Reshaping a minibinder against an ArsR/SmtB family transcription factor

A loop glutamate places a negative charge just ahead of a helix rich in alanine and leucine. Together they form much of the binding site on our target, an ArsR/SmtB family transcription factor from Actinomycetota. All structures and binding outcomes here are computed, and none has been measured.

Target sequence: MSIVKTQIGNRLLDGVSEPPMDNDEAAELAELFQALGDPTRLRILSVLDTACIPVGAIAEATGLRQPAVSHHLRVLRDRGLVRPERRGAYIYYCASTEALRPAIDAARVLLGDRGPR

Starting binder, 74 residues: MKKYIKILKEYVKENPEFREEAEKLIQAMEKEVEKVEKKGLKSEKEKRRKSLLMAAFAALFLLLAERKKEEAAQ

The predicted pose of the binder on its target:
Amino acid sequence: MSIVKTQIGNRLLDGVSEPPMDNDEAAELAELFQALGDPTRLRILSVLDTACIPVGAIAEATGLRQPAVSHHLRVLRDRGLVRPERRGAYIYYCASTEALRPAIDAARVLLGDRGPR
Amino acid sequence: MKKYIKILKEYVKENPEFREEAEKLIQAMEKEVEKVEKKGLKSEKEKRRKSLLMAAFAALFLLLAERKKEEAAQ
Repeated sequence: MSIVKTQIGNRLLDGVSEPPMDNDEAAELAELFQALGDPTRLRILSVLDTACIPVGAIAEATGLRQPAVSHHLRVLRDRGLVRPERRGAYIYYCASTEALRPAIDAARVLLGDRGPR
Repeated sequence: MKKYIKILKEYVKENPEFREEAEKLIQAMEKEVEKVEKKGLKSEKEKRRKSLLMAAFAALFLLLAERKKEEAAQ
């Protein structure tokens, strides 16, 4: 079945050699990029690592108001980029994966080391 | 998960000027794969989420690195 579909697709779609991403894959990836496509959320991510810190510390480091930080953290959590951790009366947040910090760091280097503008 | 690591490693092989930018990301992805394999108790949902995150991080790196290459060539 898949071999026949690939051959038919190649013949019917000259110049298009692969089937498109399915709708569910596209929606999930789009939601992830939408969560990343916000300057405030990128600033919040840039101060996170795998060690969890409280919302107040994130707010202080970013210069953002705590309710705004909490809102953005919920968006990031819902997309699997950060995870909450309850410690007593406070909610702490950290990167959901060890790859988050290096990904953000690589992006900063690639953007910032382009030389004179 | 391992395929995105392979994609990044192959890109760096062809574009060695980006090795330093990619090194920590590749190492972190390898560590994450090792954790999944060692625990052995991951749901399919969690494996899928990890794979999507790695795909997104690899895509971000490749797009920014290619953009930087094009700007340097101008």

The binder's second helix lays L25 and A28 against target P102 and its neighbours, while K31 and K35 pair with the loop glutamate, E98. From the third helix, L53, F57, F61 and L64 cover an apolar strip running from target L32 to L111. Each step makes swaps in the template, the best binder so far.

Step 1, E21→Q/E32→R/A59→S, is predicted to impair binding severely. In the template, E21 rests on target V109, E32 hydrogen-bonds to target T97, and A59 grazes target F33. The variant cannot be placed reliably. A long, positive arginine may fit poorly beside the target loop, but the three effects cannot be separated.

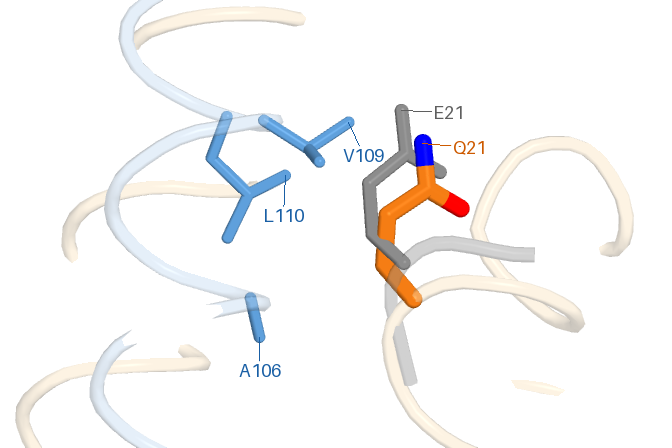
Binder swap E21→Q, with the old side chain gray, the new one orange, and target A106, V109 and L110 blue. In every panel, a dashed line is a polar contact in that particular model; the discussion ignores those that don't recur across predictions.

Step 2, A28→P/K31→V/A65→V, is predicted to be very harmful, and no dependable complex emerges. Proline may distort the second helix where A28 meets target A99 and P102, and valine cannot reproduce the salt bridge from K31 to target E98.

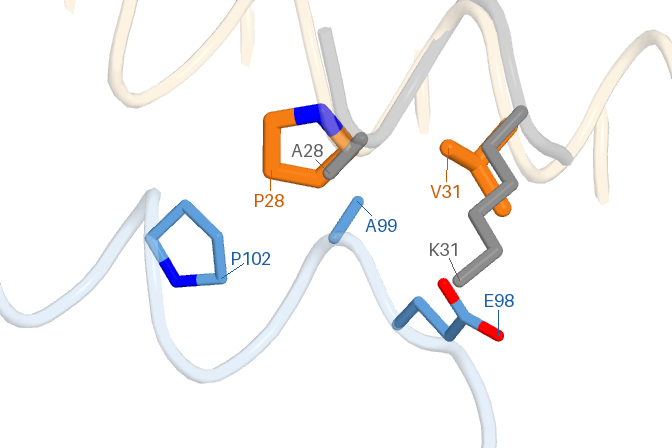
A28→P/K31→V, overlaid on the template's pose, with target E98, A99 and P102.

Step 3 makes the single swap F57→A, and the predicted effect is strongly negative. The phenylalanine lies against target L81, T97, A99, L100 and A103. A methyl group cannot fill that space, which probably explains why the binder no longer has a well-defined position.

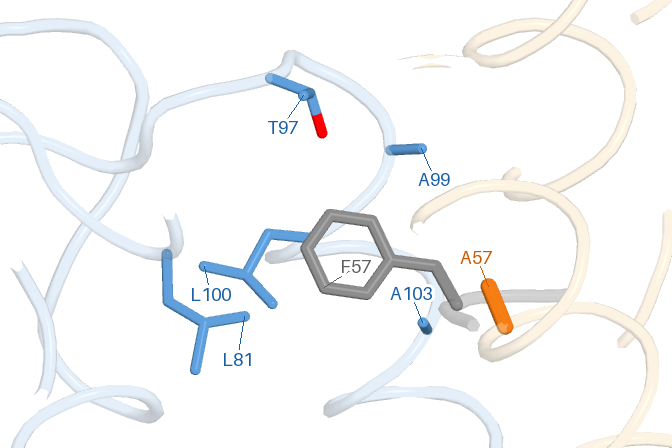
F57→A among target L81, T97, A99, L100 and A103.

In step 4, E21→P/K24→L/K68→G is predicted to bind more weakly. Template residues E21 and K68 touch target V109 and L110, respectively. The new contacts are uncertain, but proline and glycine both tend to destabilize helices and could loosen this end of the interface.

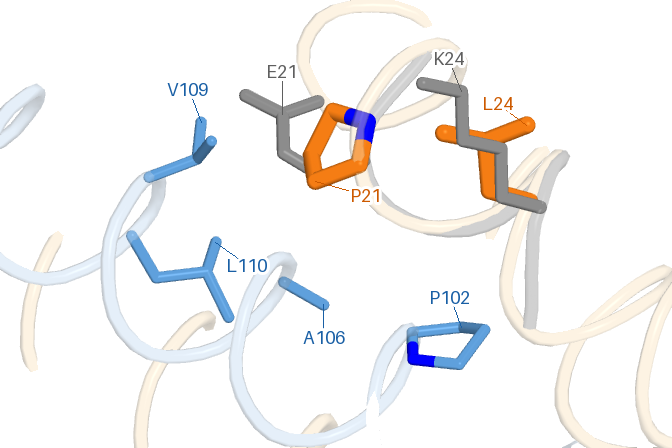
E21→P/K24→L near target P102, A106, V109 and L110.

Step 5, E32→D, is predicted to improve binding. Where glutamate hydrogen-bonds to target T97, aspartate nestles against T97 and E98 and hydrogen-bonds to the target backbone at E98 and A99. Being one methylene shorter apparently puts the carboxylate at a better distance from the loop. Binder L25 also gains contact with target A99, although some packing along the third helix is lost. This variant becomes the template.

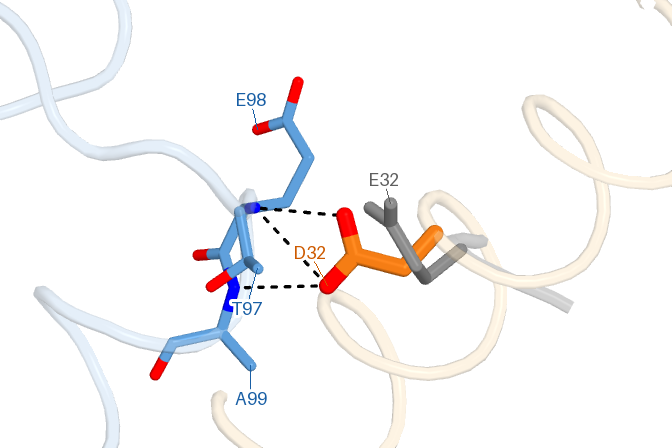
E32→D beside target T97, E98 and A99.

Step 6, K6→R/K13→E/F57→L, is predicted to be harmful. Binder positions 6 and 13 make no lasting contact before or after. Leucine at 57 still reaches target A99, L100 and A103, but may fill the space less fully than a ring. Binder A28 also loses touch with target P102.

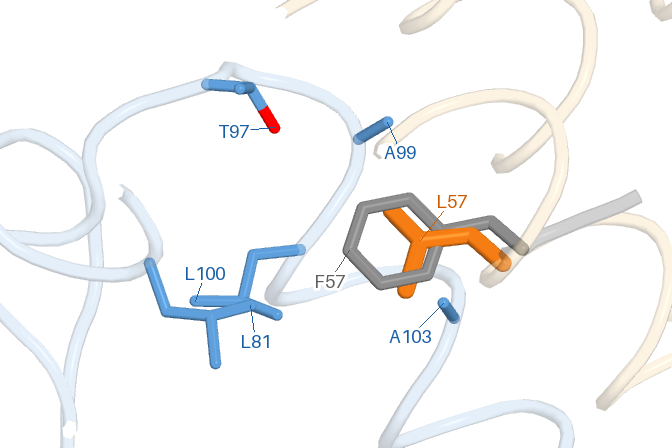
F57→L with target L81, A99, L100 and A103.

With step 7, E21→F, the design is predicted to bind much more weakly. The ring keeps the contact with target V109 and adds L110, while binder K68 loses a hydrogen bond to the backbone of V109. The added bulk may disturb that polar link, so a new hydrophobic contact need not be a net gain.

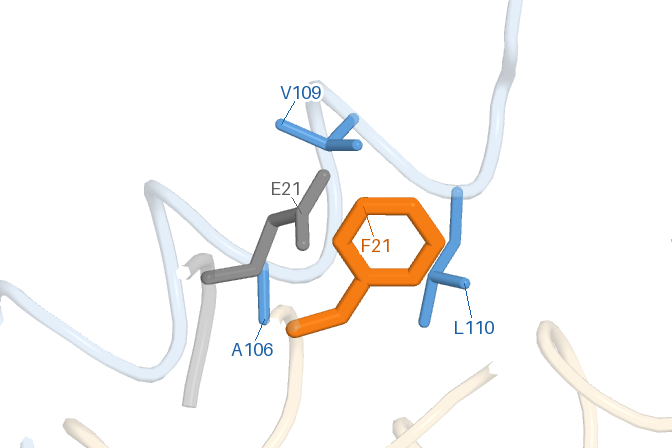
E21→F beside target A106, V109 and L110.

Step 8, A28→G/K50→L/E66→K, is predicted to be helpful. Glycine only brushes target E98 and A99, where alanine sits against both and against P102. Leucine gives up the hydrogen bond from K50 to the backbone of target S96, and position 66 stays off the interface. Binder A56 regains contact with target L32, but the contacts do not readily explain the gain. All three swaps enter the template.

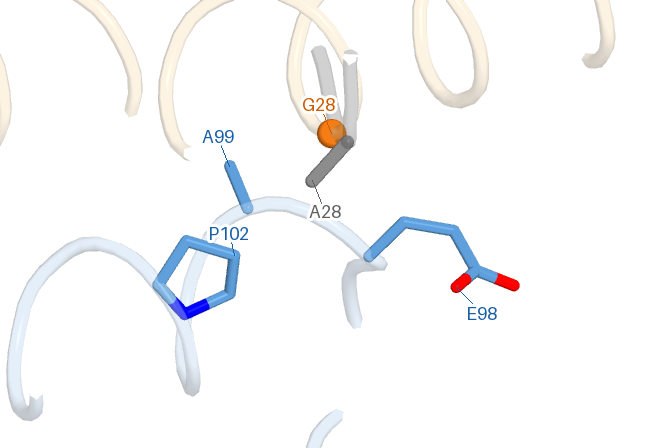
A28→G facing target E98, A99 and P102.

For step 9, K6→R/E17→Q/M54→Q, the predicted effect is positive. None of these positions holds a steady contact with the target in either form, and binder R49 eases away from target G80. The interface offers no clear explanation. The three swaps are carried forward together.

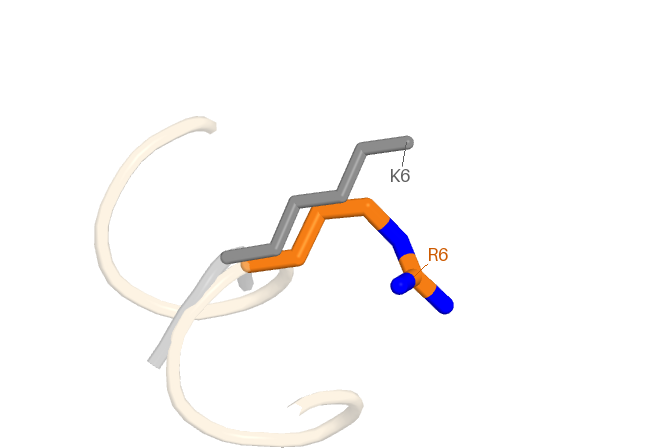
K6→R, with no target residue near enough to be drawn.

Step 10, E21→H/K24→G/F61→R, is predicted to impair binding greatly and yields no trustworthy arrangement of the two chains. In the template, F61 covers target A106 and L110, and E21 lies against A106 and V109. Burying arginine's charge on this apolar surface is a likely cost, and glycine may also weaken the second helix.

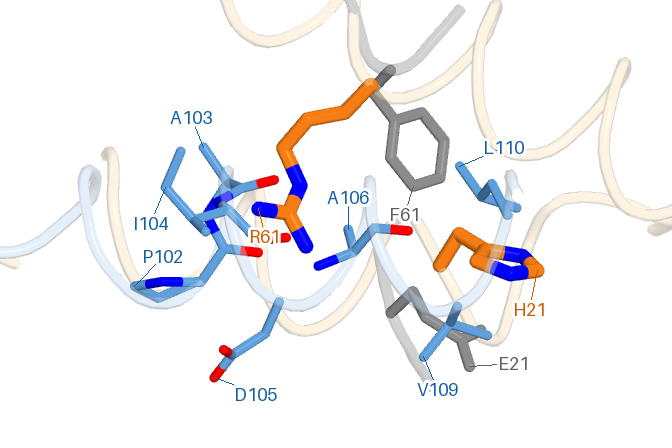
E21→H/F61→R, overlaid on the template's pose, with target A103, A106, V109 and L110.

In step 11, E21→D/R48→G/R67→Q is predicted to bind more weakly. Residue 21 trades target A106 and V109 for L110, glycine removes the salt bridge from R48 to target E28, and residue 67 loses a faint contact with target L111. The missing charge pair is a plausible cause, though the shift at 21 may matter too.

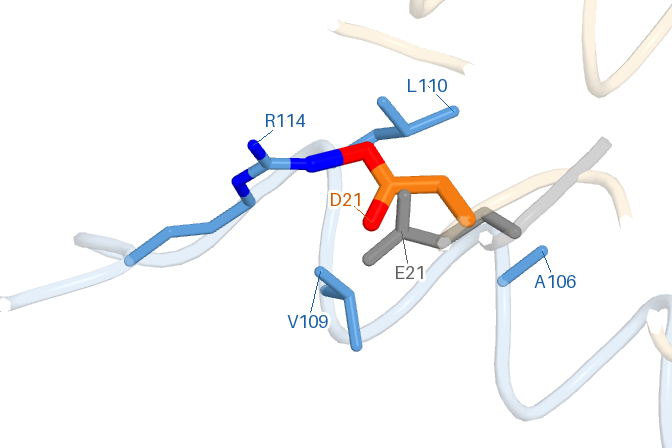
E21→D near target A106, V109, L110 and R114.

Step 12, L25→M/L50→A/L64→Y, has a strongly negative predicted effect. Template L25 sits on target A103, and L64 fits among target A107, L110 and L111. Tyrosine is larger and carries a hydroxyl, so it may not suit that niche, but the variant's placement is too uncertain to tell.

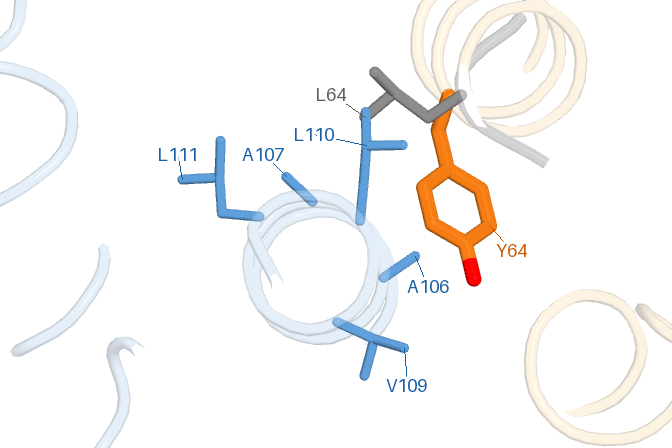
L64→Y among target A107, L110 and L111.

Step 13, K35→Y/F57→I/L64→M, is predicted to be very harmful. Tyrosine loses the salt bridge to target E98, and isoleucine keeps target A99 and A103 but misses L81 and L100. Methionine retains the partners of L64. Binder D32 also loses its hydrogen bond to target A99. New packing along the second helix apparently cannot offset the losses at the loop and the apolar centre.

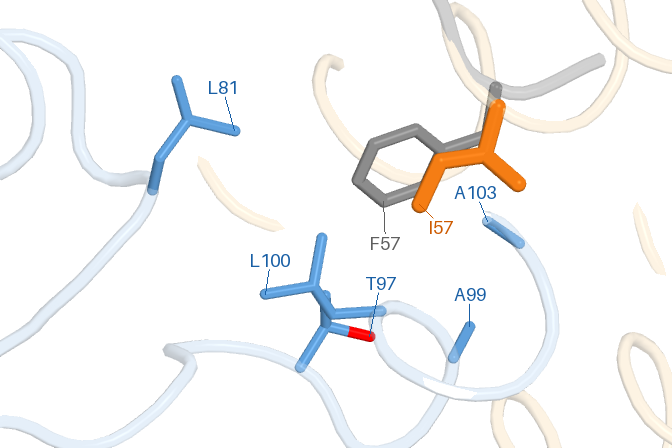
F57→I with target L81, A99, L100 and A103.

After step 14, G28→Y/D32→T/K68→I, the design is predicted to bind far more weakly, with no convincing bound geometry. Threonine lacks the carboxylate that D32 offers the target loop, and tyrosine may crowd the same region. Isoleucine also lacks the amine of K68, a residue that hydrogen-bonds to the backbone of target G112 in the template.

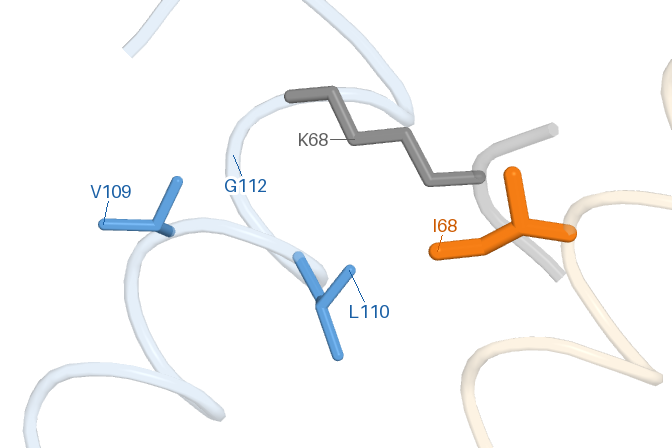
K68→I beside target V109, L110 and G112.

Step 15, M29→Q/R49→G/L53→F, is predicted to impair binding sharply. M29 and R49 only skim the template's interface, whereas L53 lodges against target L32 and L81. A rigid ring may be too large there, and glycine may soften the third helix. Without a reliable model of the variant, both remain conjecture.

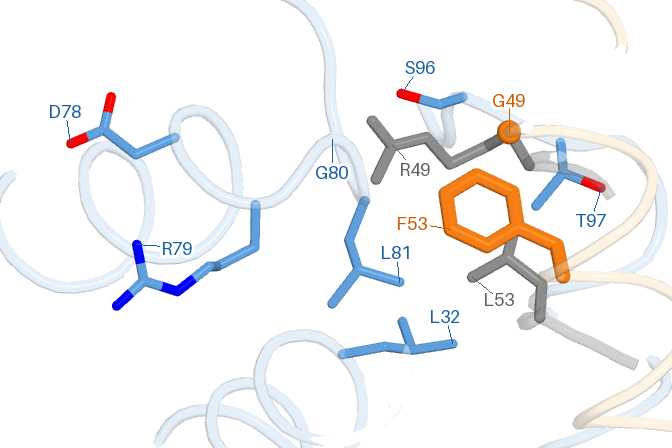
R49→G/L53→F near target L32, G80 and L81.

For step 16, G28→A/D32→Y/R49→Q, the predicted effect is again strongly negative, and the binder's position is unresolved. Alanine at 28 is accommodated in earlier templates, so suspicion falls on tyrosine, which puts a bulky ring where D32 meets the backbone of target E98 and A99. This step does not isolate it, however.

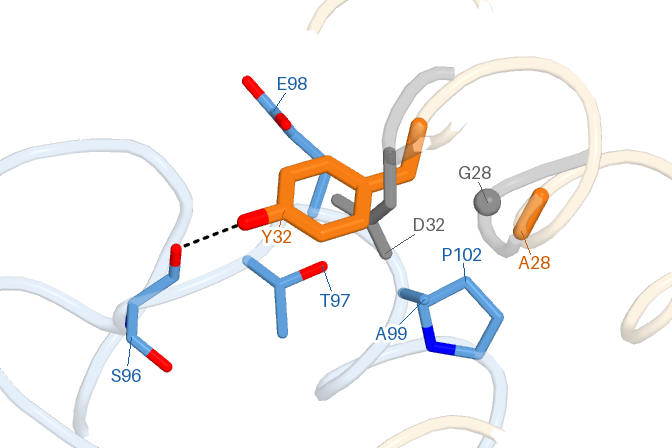
G28→A/D32→Y facing target T97, E98, A99 and P102.

Step 17, K24→L/D32→L/R48→Y, is predicted to be very harmful and gives no credible complex. Leucine is close to aspartate in shape, but its side chain cannot hydrogen-bond to the target loop. Tyrosine cannot form the salt bridge between R48 and target E28. Losing both polar anchors probably accounts for the decline.

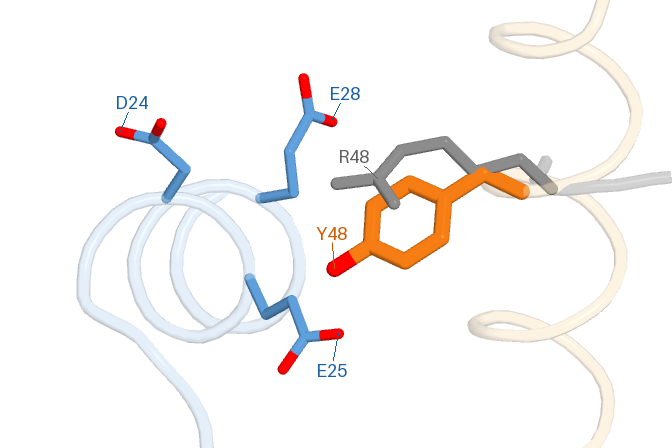
R48→Y beside target D24, E25 and E28.

The best design is therefore the template from step 9. It carries K6→R/E17→Q/A28→G/E32→D/K50→L/M54→Q/E66→K and is predicted to bind much more tightly than the starting binder. Of these swaps, only E32→D has a predicted benefit shown in isolation.

Final sequence: MKKYIRILKEYVKENPQFREEAEKLIQGMEKDVEKVEKKGLKSEKEKRRLSLLQAAFAALFLLLAKRKKEEAAQ

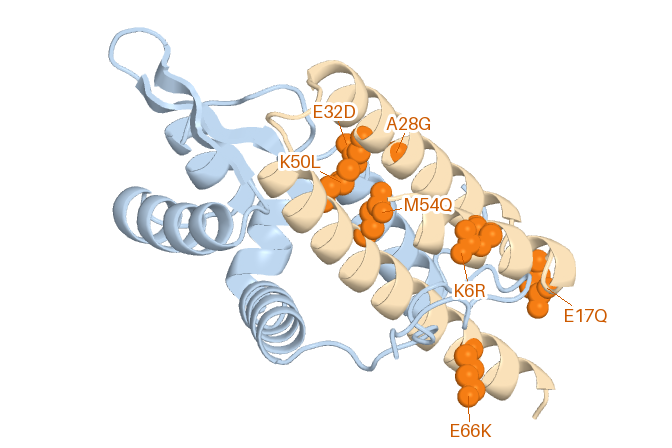
The whole final complex, with the target pale blue, the binder pale orange, and side chains that differ from the start as orange spheres.

Against this target, the predictions favor a closely fitted apolar helix face. At its centre, binder F57 spans target L81, A99, L100 and A103, and every variant with a smaller residue there fares worse. Around it, L53 meets target L32 and L81, L25 meets A103, F61 covers A106 and L110, and L64 fits against A107, L110 and L111. The case for keeping these flanking side chains rests on their contacts and on combined swaps.

The predictions also favor polar anchors around that face: a short carboxylate at binder position 32 for the backbone of target E98 and A99, positive side chains at 35 and 48 for target E98 and E28, and lysine at 68 for the backbone near target G112. Glutamate remains the preferred residue at binder position 21, and position 28 appears best kept small. The clearest things to avoid are stripping the ring from 57 and adding one at 21. With less certainty, the predictions also discourage charge or extra bulk in the apolar face, loss of the polar anchors, and proline within the second helix.